Interviewer: What surface of the target does the binder cover?

Designer: The modelled site is a largely helical face, with an adjoining strand, on an ABM domain-containing protein from Micromonospora. Both the structures and the effects on binding are computed rather than measured, so they may be mistaken.

Interviewer: The target sequence is: MSVITLTQFTIEPGVAGALRTRHTELVAAIRSATPGLVEARLGSVDEQTWVGIWRWDCAEHLQAARRIAPDLPETAAAFSLARAITADDVAVVDEH

The binder, an antibody Fv, starts as: VH: QVHLEESGGGLVKPGGSLRLSCVASGFTFSDYYMSWIRQAPGKGLEWLSYISNSGDDTSNADSMKGRFTISRDNARSSLYLQVHSLRVEDTAVYYCARAFPPRKVENFFFTHWGQGTLVTVSS VL: QSALTQPPSASGTPGQRVTISCSGSSSIIGRKGIHWYQQLPGTAPKLLIYSNEVRASGVPDRFSGSRSGTSASLAISGLRSEDEADYYCAALDLSRDVYVFGTGTKVTVL

Folding the sequences together gives this model.
Amino acid sequence: MSVITLTQFTIEPGVAGALRTRHTELVAAIRSATPGLVEARLGSVDEQTWVGIWRWDCAEHLQAARRIAPDLPETAAAFSLARAITADDVAVVDEH
Amino acid sequence: QVHLEESGGGLVKPGGSLRLSCVASGFTFSDYYMSWIRQAPGKGLEWLSYISNSGDDTSNADSMKGRFTISRDNARSSLYLQVHSLRVEDTAVYYCARAFPPRKVENFFFTHWGQGTLVTVSS
Amino acid sequence: QSALTQPPSASGTPGQRVTISCSGSSSIIGRKGIHWYQQLPGTAPKLLIYSNEVRASGVPDRFSGSRSGTSASLAISGLRSEDEADYYCAALDLSRDVYVFGTGTKVTVL
Repeated sequence: MSVITLTQFTIEPGVAGALRTRHTELVAAIRSATPGLVEARLGSVDEQTWVGIWRWDCAEHLQAARRIAPDLPETAAAFSLARAITADDVAVVDEH
Repeated sequence: QVHLEESGGGLVKPGGSLRLSCVASGFTFSDYYMSWIRQAPGKGLEWLSYISNSGDDTSNADSMKGRFTISRDNARSSLYLQVHSLRVEDTAVYYCARAFPPRKVENFFFTHWGQGTLVTVSS
Repeated sequence: QSALTQPPSASGTPGQRVTISCSGSSSIIGRKGIHWYQQLPGTAPKLLIYSNEVRASGVPDRFSGSRSGTSASLAISGLRSEDEADYYCAALDLSRDVYVFGTGTKVTVL
């Protein structure tokens, strides 16, 4: 069963370019270190509110990635740009 | 290899002041919240303060407000704790710690700790 | 003091399972973030478990954590003499903007 993680970043105006760059680097680091990240999107709701939308092929692969994420410098580099972060896990129950 | 090295502890008389330092290496210091925690001899851990990655936001334990000031110098990868008006009960080992994630969320923890520096307050 | 309460001590013989509780208000033991630290005698604390149940790098799987409601638990299975240490639960109380360590539990291996 696939799982989507939603990570909302609230940022200061003017750091969006840096967030995009660091998100790209984080995705590469995660994919290099652990399997199962099927797709990773970074979307914008407005100038201050950005959402990472990551789809994992199963919960076990998400959990494995969570164990290593604090050890990856790319994780802190991306998260440190935000004034606030919220995160949710979404079990995919229907997909077309 | 993440490394944190505290210094600046020592013997001081009641009413005195000290400046504790922590030098960080092996990671991008400016990406992380940092914290001071202390432990009196034979006692448990007491959180004192944390400071945001930029240094713009701080939080302090209520018991320490007004006497302790946390600061950082990201160019020198250094964390500081200025301690004033020291009392005998401030005798403790003072630890520097790196926090993760670099946000104030319920899921907030200290990934790495230094070895501590001893402050002894005695007349 | 502390808003996170632990038993002051726990003990077992080698090979036994030891469980340490951590209790607090719902504002502190929240939804996502009870962490556990181990402090071996004469050393600095180290991160053992974060986010209720995730073992830190290098922590053996005989250490496990769980949370239910306003209570969290650390379990040590297959107890060994090197597990003799102080253990602290901890959490950020986001509503008060303070970090809280539990009262601490001394584990003794008999």

How do we tell their residues apart?

Designer: H: and L: mark the binder's heavy and light chains, each numbered sequentially, and target residues have no prefix. Each candidate is compared with the parent, meaning the best design so far.

Interviewer: I'm thinking about H:Phe100Asn. Is it worth it?

Designer: Probably not; binding is predicted to fall. An aromatic ring in CDR-H3 becomes a small polar amide. Neither this candidate nor the starting design can be placed reliably on the target, so contacts cannot explain the drop. The phenylalanine stays.

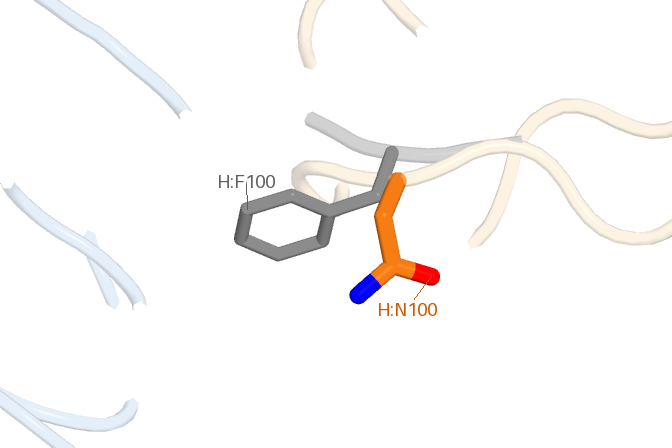
H:Phe100Asn is shown with the old side chain gray and the new one orange, while target residues, blue in close-ups, are too distant to appear. These views use one predicted model apiece and draw its polar contacts as dashes; the description keeps to bonds found in a majority of the models.

Interviewer: Predict the consequence of L:Glu53Asp for target engagement.

Designer: Probably stronger engagement, and this becomes the parent. The CDR-L2 side chain keeps its negative charge and shortens by one methylene. The binder now takes up a credible position on the target, but the aspartate makes no consistent contact, so the cause is unclear.

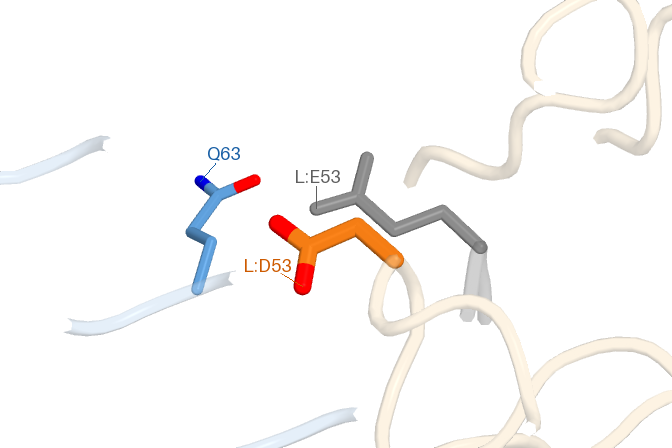
L:Glu53Asp is shown with target Gln63.

Interviewer: What verdict would you give H:Pro102Ala/H:Phe109Tyr?

Designer: Unfavourable; predicted binding goes down sharply. In the parent's CDR-H3, H:Pro102 rests against target Ala76, Phe79 and Ser80, and H:Phe109 against Pro70. With the proline ring gone and a hydroxyl added to the phenylalanine, no dependable arrangement emerges. Either change could be responsible, and neither is kept.

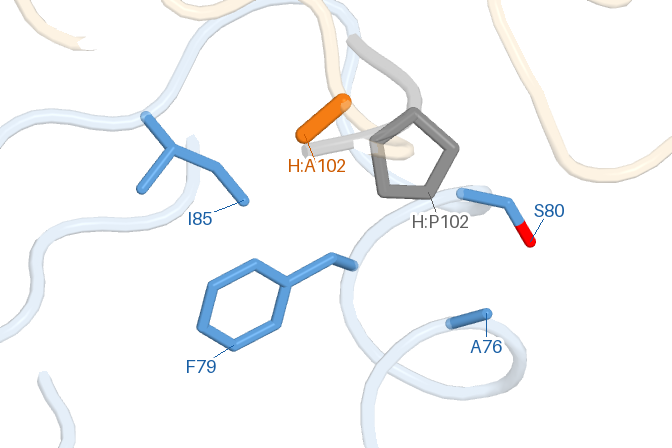
H:Pro102Ala is shown with target Ala76, Phe79, Ser80 and Ile85.

Interviewer: Is H:Phe100Leu worth making?

Designer: Probably not; a large fall in binding is predicted. The parent's ring nestles among target Pro70, Thr75, Ala76 and Phe79, a mostly nonpolar patch. Leucine is hydrophobic too, yet the binder's placement becomes uncertain. Since asparagine also fares worse, I infer that this patch needs a broad, flat ring. H:Phe100 stays.

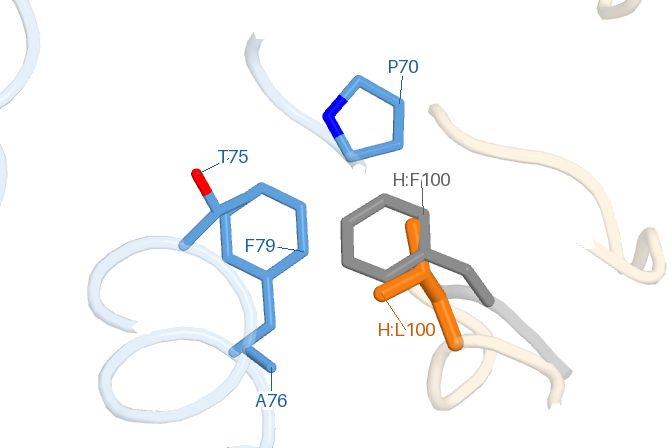
H:Phe100Leu is shown with target Pro70, Thr75, Ala76 and Phe79.

Interviewer: What would H:Asp31Ile/H:Tyr32Trp do to engagement?

Designer: Probably weaken it greatly. Both CDR-H1 residues touch target Ala76 in the parent, and H:Asp31 also lies against Ser80 and hydrogen-bonds to it. The candidate has no convincing fit. Branching near the backbone or a bulkier ring may sit badly against this helix, but the effects cannot be separated. Both changes are dropped.

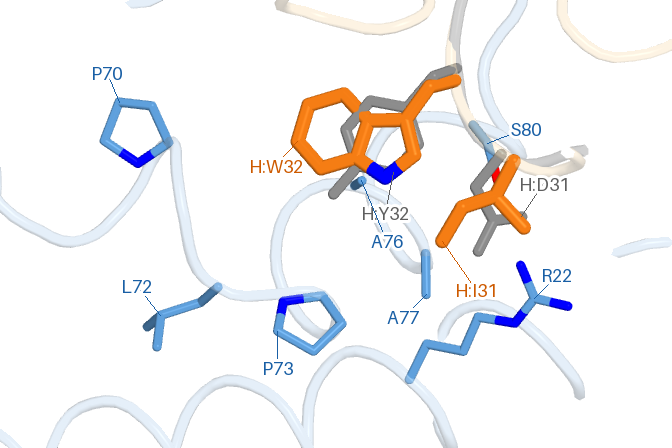
H:Asp31Ile/H:Tyr32Trp is shown with target residues including Pro73, Ala76, Ala77 and Ser80.

Interviewer: What is your verdict on H:Pro102Gly?

Designer: Favourable; predicted binding goes up, making this the parent. Glycine gives up the proline's contacts with target Ala76, Phe79 and Ser80. Nearby, H:Arg103 loses its packing and its hydrogen bond to the backbone of target Ile85, while H:Val105 comes into contact with that residue. Glycine's flexibility may let the loop settle differently, though the contacts alone do not account for the gain.

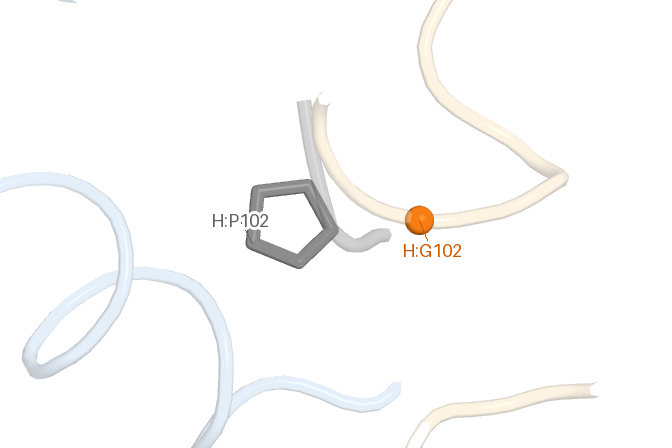
H:Pro102Gly is shown with no target residue near enough to draw.

Interviewer: Would H:Asp31Thr be worthwhile?

Designer: Probably not; binding is predicted to fall steeply. The aspartate meets target Ala76 and Ser80, whereas threonine leaves the binder without a reliable position. Threonine can form hydrogen bonds, but like isoleucine it branches near the backbone, so shape may be the difficulty. The parent stands.

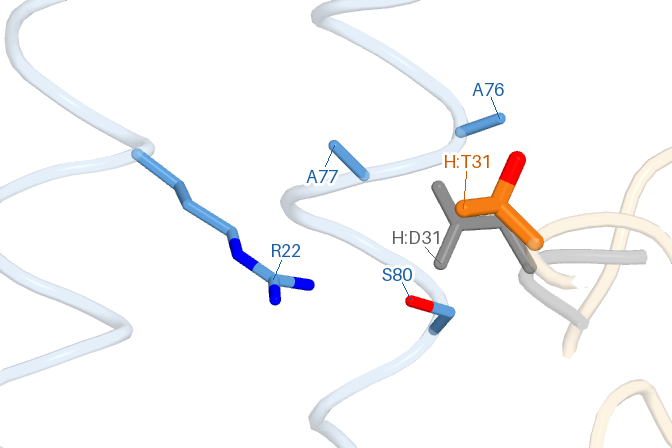
H:Asp31Thr is shown with target Arg22, Ala76, Ala77 and Ser80.

Interviewer: What do you predict for engagement with H:Asp31Pro?

Designer: Probably much weaker engagement. Proline's side chain cannot reproduce the hydrogen bond to target Ser80, and the complex again becomes uncertain. Its ring restricts the backbone, which may keep CDR-H1 from fitting against the helix. It is not carried forward.

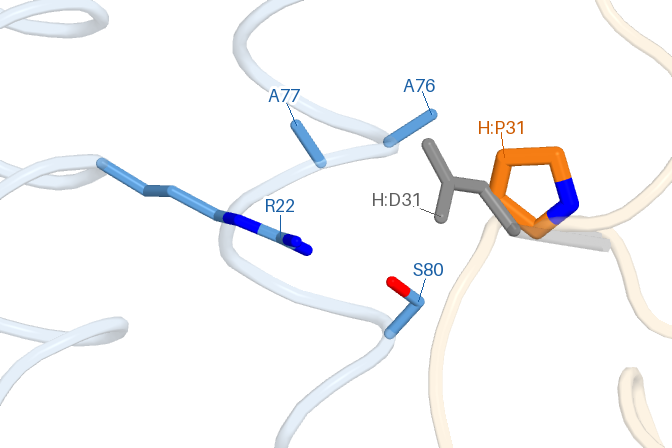
H:Asp31Pro is shown with target Arg22, Ala76, Ala77 and Ser80.

Interviewer: How would you judge L:Asn52Glu?

Designer: Neutral; predicted binding is about flat. Neither side chain at this CDR-L2 position holds a contact with the target, so the added charge has no evident partner. Elsewhere, H:Lys104 gains contact with target Thr86 as H:Val105 leaves Ile85, perhaps an even trade. The parent is unchanged.

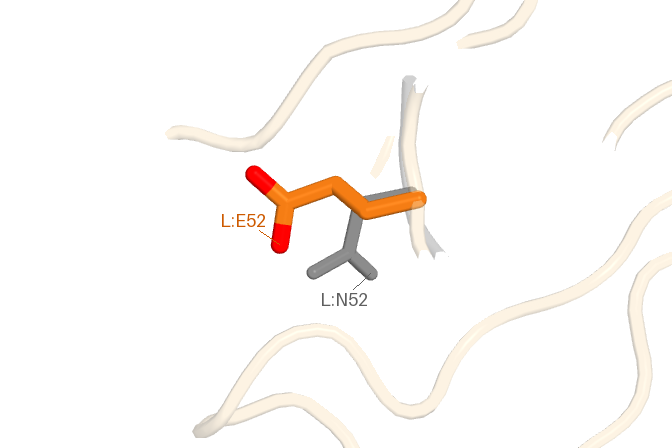
L:Asn52Glu is shown with no target residue within drawing range.

Interviewer: Is there a case for H:Asp56Gly?

Designer: Not for binding; little difference is expected. This CDR-H2 position makes no lasting target contact with either residue, which may be why removing the acidic side chain matters so little. The aspartate remains.

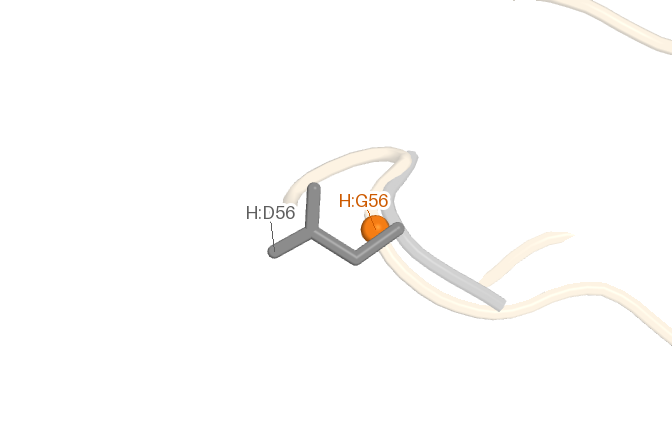
H:Asp56Gly is shown with no target residue close enough to include.

Interviewer: How would H:Asp31Tyr/L:Val54Ile affect engagement?

Designer: Probably strengthen it, and both changes enter the parent. Tyrosine loses the hydrogen bond to target Ser80 but still lies against Ala76 and Ser80, and now reaches Ala77. That bond therefore seems dispensable, and a ring may suit the helix's small side chains. In CDR-L2, isoleucine touches target Arg66 and Arg67 just as valine does. Neither change appears alone, so the credit belongs to the pair.

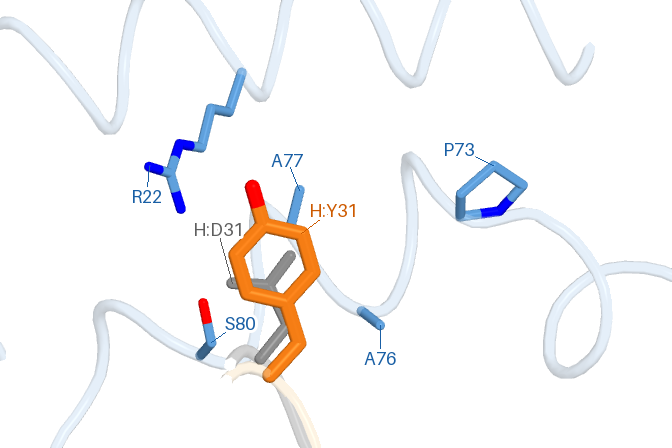
H:Asp31Tyr is shown with target Arg22, Pro73, Ala76, Ala77 and Ser80.

Interviewer: What verdict does H:Phe109His get?

Designer: Unfavourable; modelled binding goes down. Phenylalanine leans on target Pro70, and histidine does not maintain that contact. A smaller, more polar ring is plausibly a poorer match for proline's hydrocarbon surface. H:Phe109 is retained.

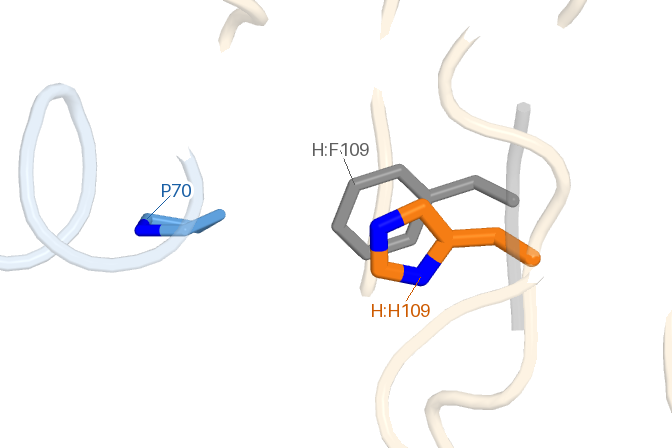
H:Phe109His is shown with target Pro70.

Interviewer: I'm considering L:Arg55His. Is it worth it?

Designer: Not for binding; the prediction hardly moves. The parent's CDR-L2 arginine sits near target Arg67, positive beside positive, whereas histidine rests against that residue. L:Asp61 also gains a salt bridge to Arg67, and L:Lys32 a hydrogen bond to the backbone of target Ala87. These look helpful, so the contacts leave the flat result unexplained. The arginine stays.

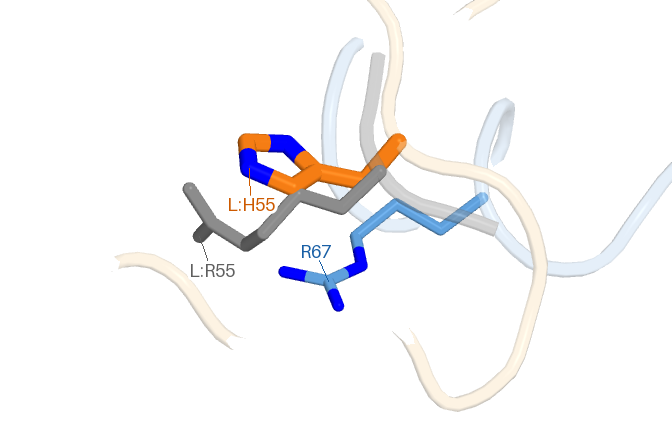
L:Arg55His is shown with target Arg67.

Interviewer: Predict what H:His112Arg does to engagement.

Designer: It probably strengthens it. Histidine, at the end of CDR-H3, only grazes target Asp71, while arginine forms a salt bridge with it. Longer reach and a dependable positive charge are the likely reasons for the gain. This becomes the parent.

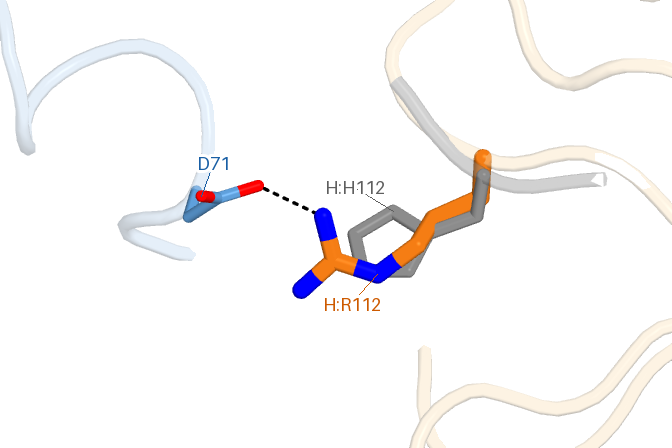
H:His112Arg is shown with target Asp71.

Interviewer: How do you rate H:Tyr32Ala/L:Arg31Leu?

Designer: Unfavourably; computed binding goes down. Trimming the tyrosine removes its contact with target Ala76, and leucine in CDR-L1 cannot keep the salt bridge to target Asp88. H:Arg103 gains a salt bridge to target Asp89 but also approaches the positively charged Arg66. Either loss, or that repulsion, could contribute. Neither change is kept.

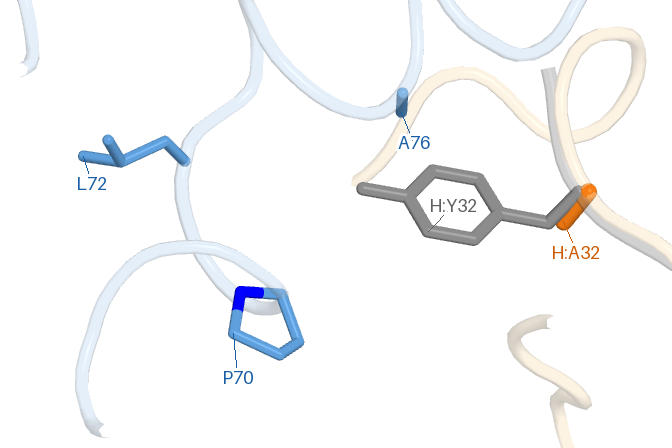
H:Tyr32Ala is shown with target Pro70, Leu72 and Ala76.

Interviewer: Is H:Lys104Leu/L:Leu92Phe worth adopting?

Designer: Not for binding; about the same is expected. The CDR-H3 lysine just brushes target Arg83 and Ile85, while leucine settles against Phe79 and Ile85. The CDR-L3 position has no persistent target contact before or after. Despite the extra hydrophobic contact, the pair offers no clear advantage, so the parent stands.

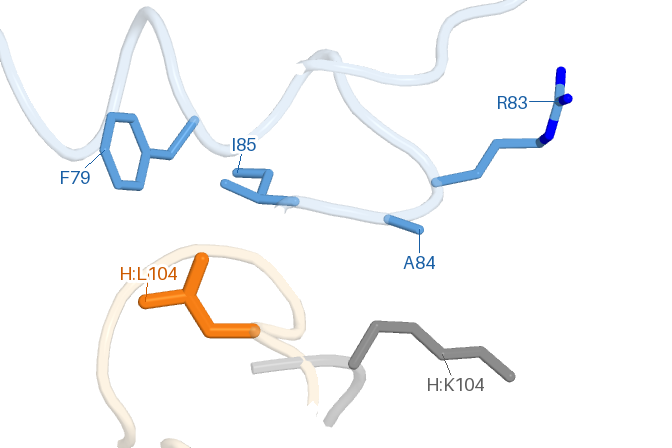
H:Lys104Leu is shown with target Phe79, Arg83, Ala84 and Ile85.

Interviewer: What consequence would H:Ser54Asp have for engagement?

Designer: Probably none to speak of. Neither serine nor aspartate at this CDR-H2 position consistently meets the target, so the new charge seems to have little to act on. The serine is kept.

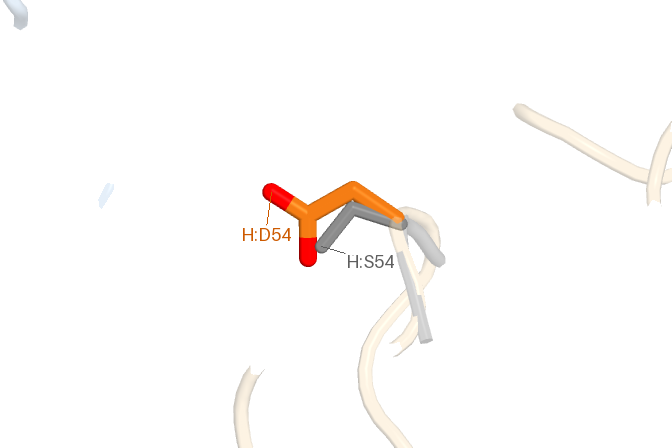
H:Ser54Asp is shown with no target residue near enough to appear.

Interviewer: Which design comes out best overall?

Designer: The one carrying H:Asp31Tyr/H:Pro102Gly/H:His112Arg/L:Glu53Asp/L:Val54Ile. It is predicted to bind far better than the starting design, although confidence in its interface is only moderate.

Its sequence is: VH: QVHLEESGGGLVKPGGSLRLSCVASGFTFSYYYMSWIRQAPGKGLEWLSYISNSGDDTSNADSMKGRFTISRDNARSSLYLQVHSLRVEDTAVYYCARAFPGRKVENFFFTRWGQGTLVTVSS VL: QSALTQPPSASGTPGQRVTISCSGSSSIIGRKGIHWYQQLPGTAPKLLIYSNDIRASGVPDRFSGSRSGTSASLAISGLRSEDEADYYCAALDLSRDVYVFGTGTKVTVL

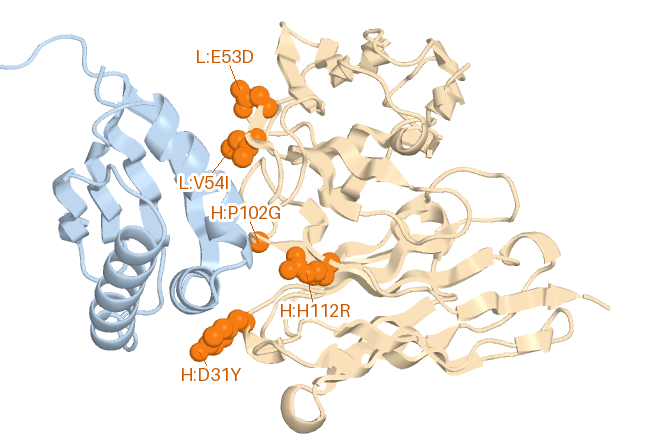
The whole final complex is shown with the target pale blue, the binder pale orange and the side chains that differ from the start as orange spheres.

Interviewer: So what does this target want from a binder?

Designer: The predictions favour aromatic rings over its helical face. H:Phe100 covers the patch formed by target Pro70, Thr75, Ala76 and Phe79, flanked by H:Phe109 on Pro70 and H:Pro101 on Phe79. H:Tyr31 and H:Tyr32 extend that cover around Ala76. Within CDR-H3, flexible H:Gly102 is preferred to proline, despite making no stable contact itself.

Around this core, they favour positive partners for the target's acids: H:Arg98 and H:Arg112 for Asp71, and L:Arg31 for Asp88. H:Asn53, L:Lys32 and L:Tyr50 hydrogen-bond to the target backbone at Ser80, Ala87 and Arg66, respectively, while L:Ile54 lies against Arg66 and Arg67. Of these surrounding contacts, only that of H:Arg112 is supported by an isolated change.

The predictions argue against replacing H:Phe100 or H:Phe109 with smaller or more polar residues, against threonine or proline at the position of H:Tyr31, and against removing H:Tyr32 and L:Arg31 together. Changes at positions that do not touch the target mostly leave expected binding flat, with L:Glu53Asp the unexplained exception.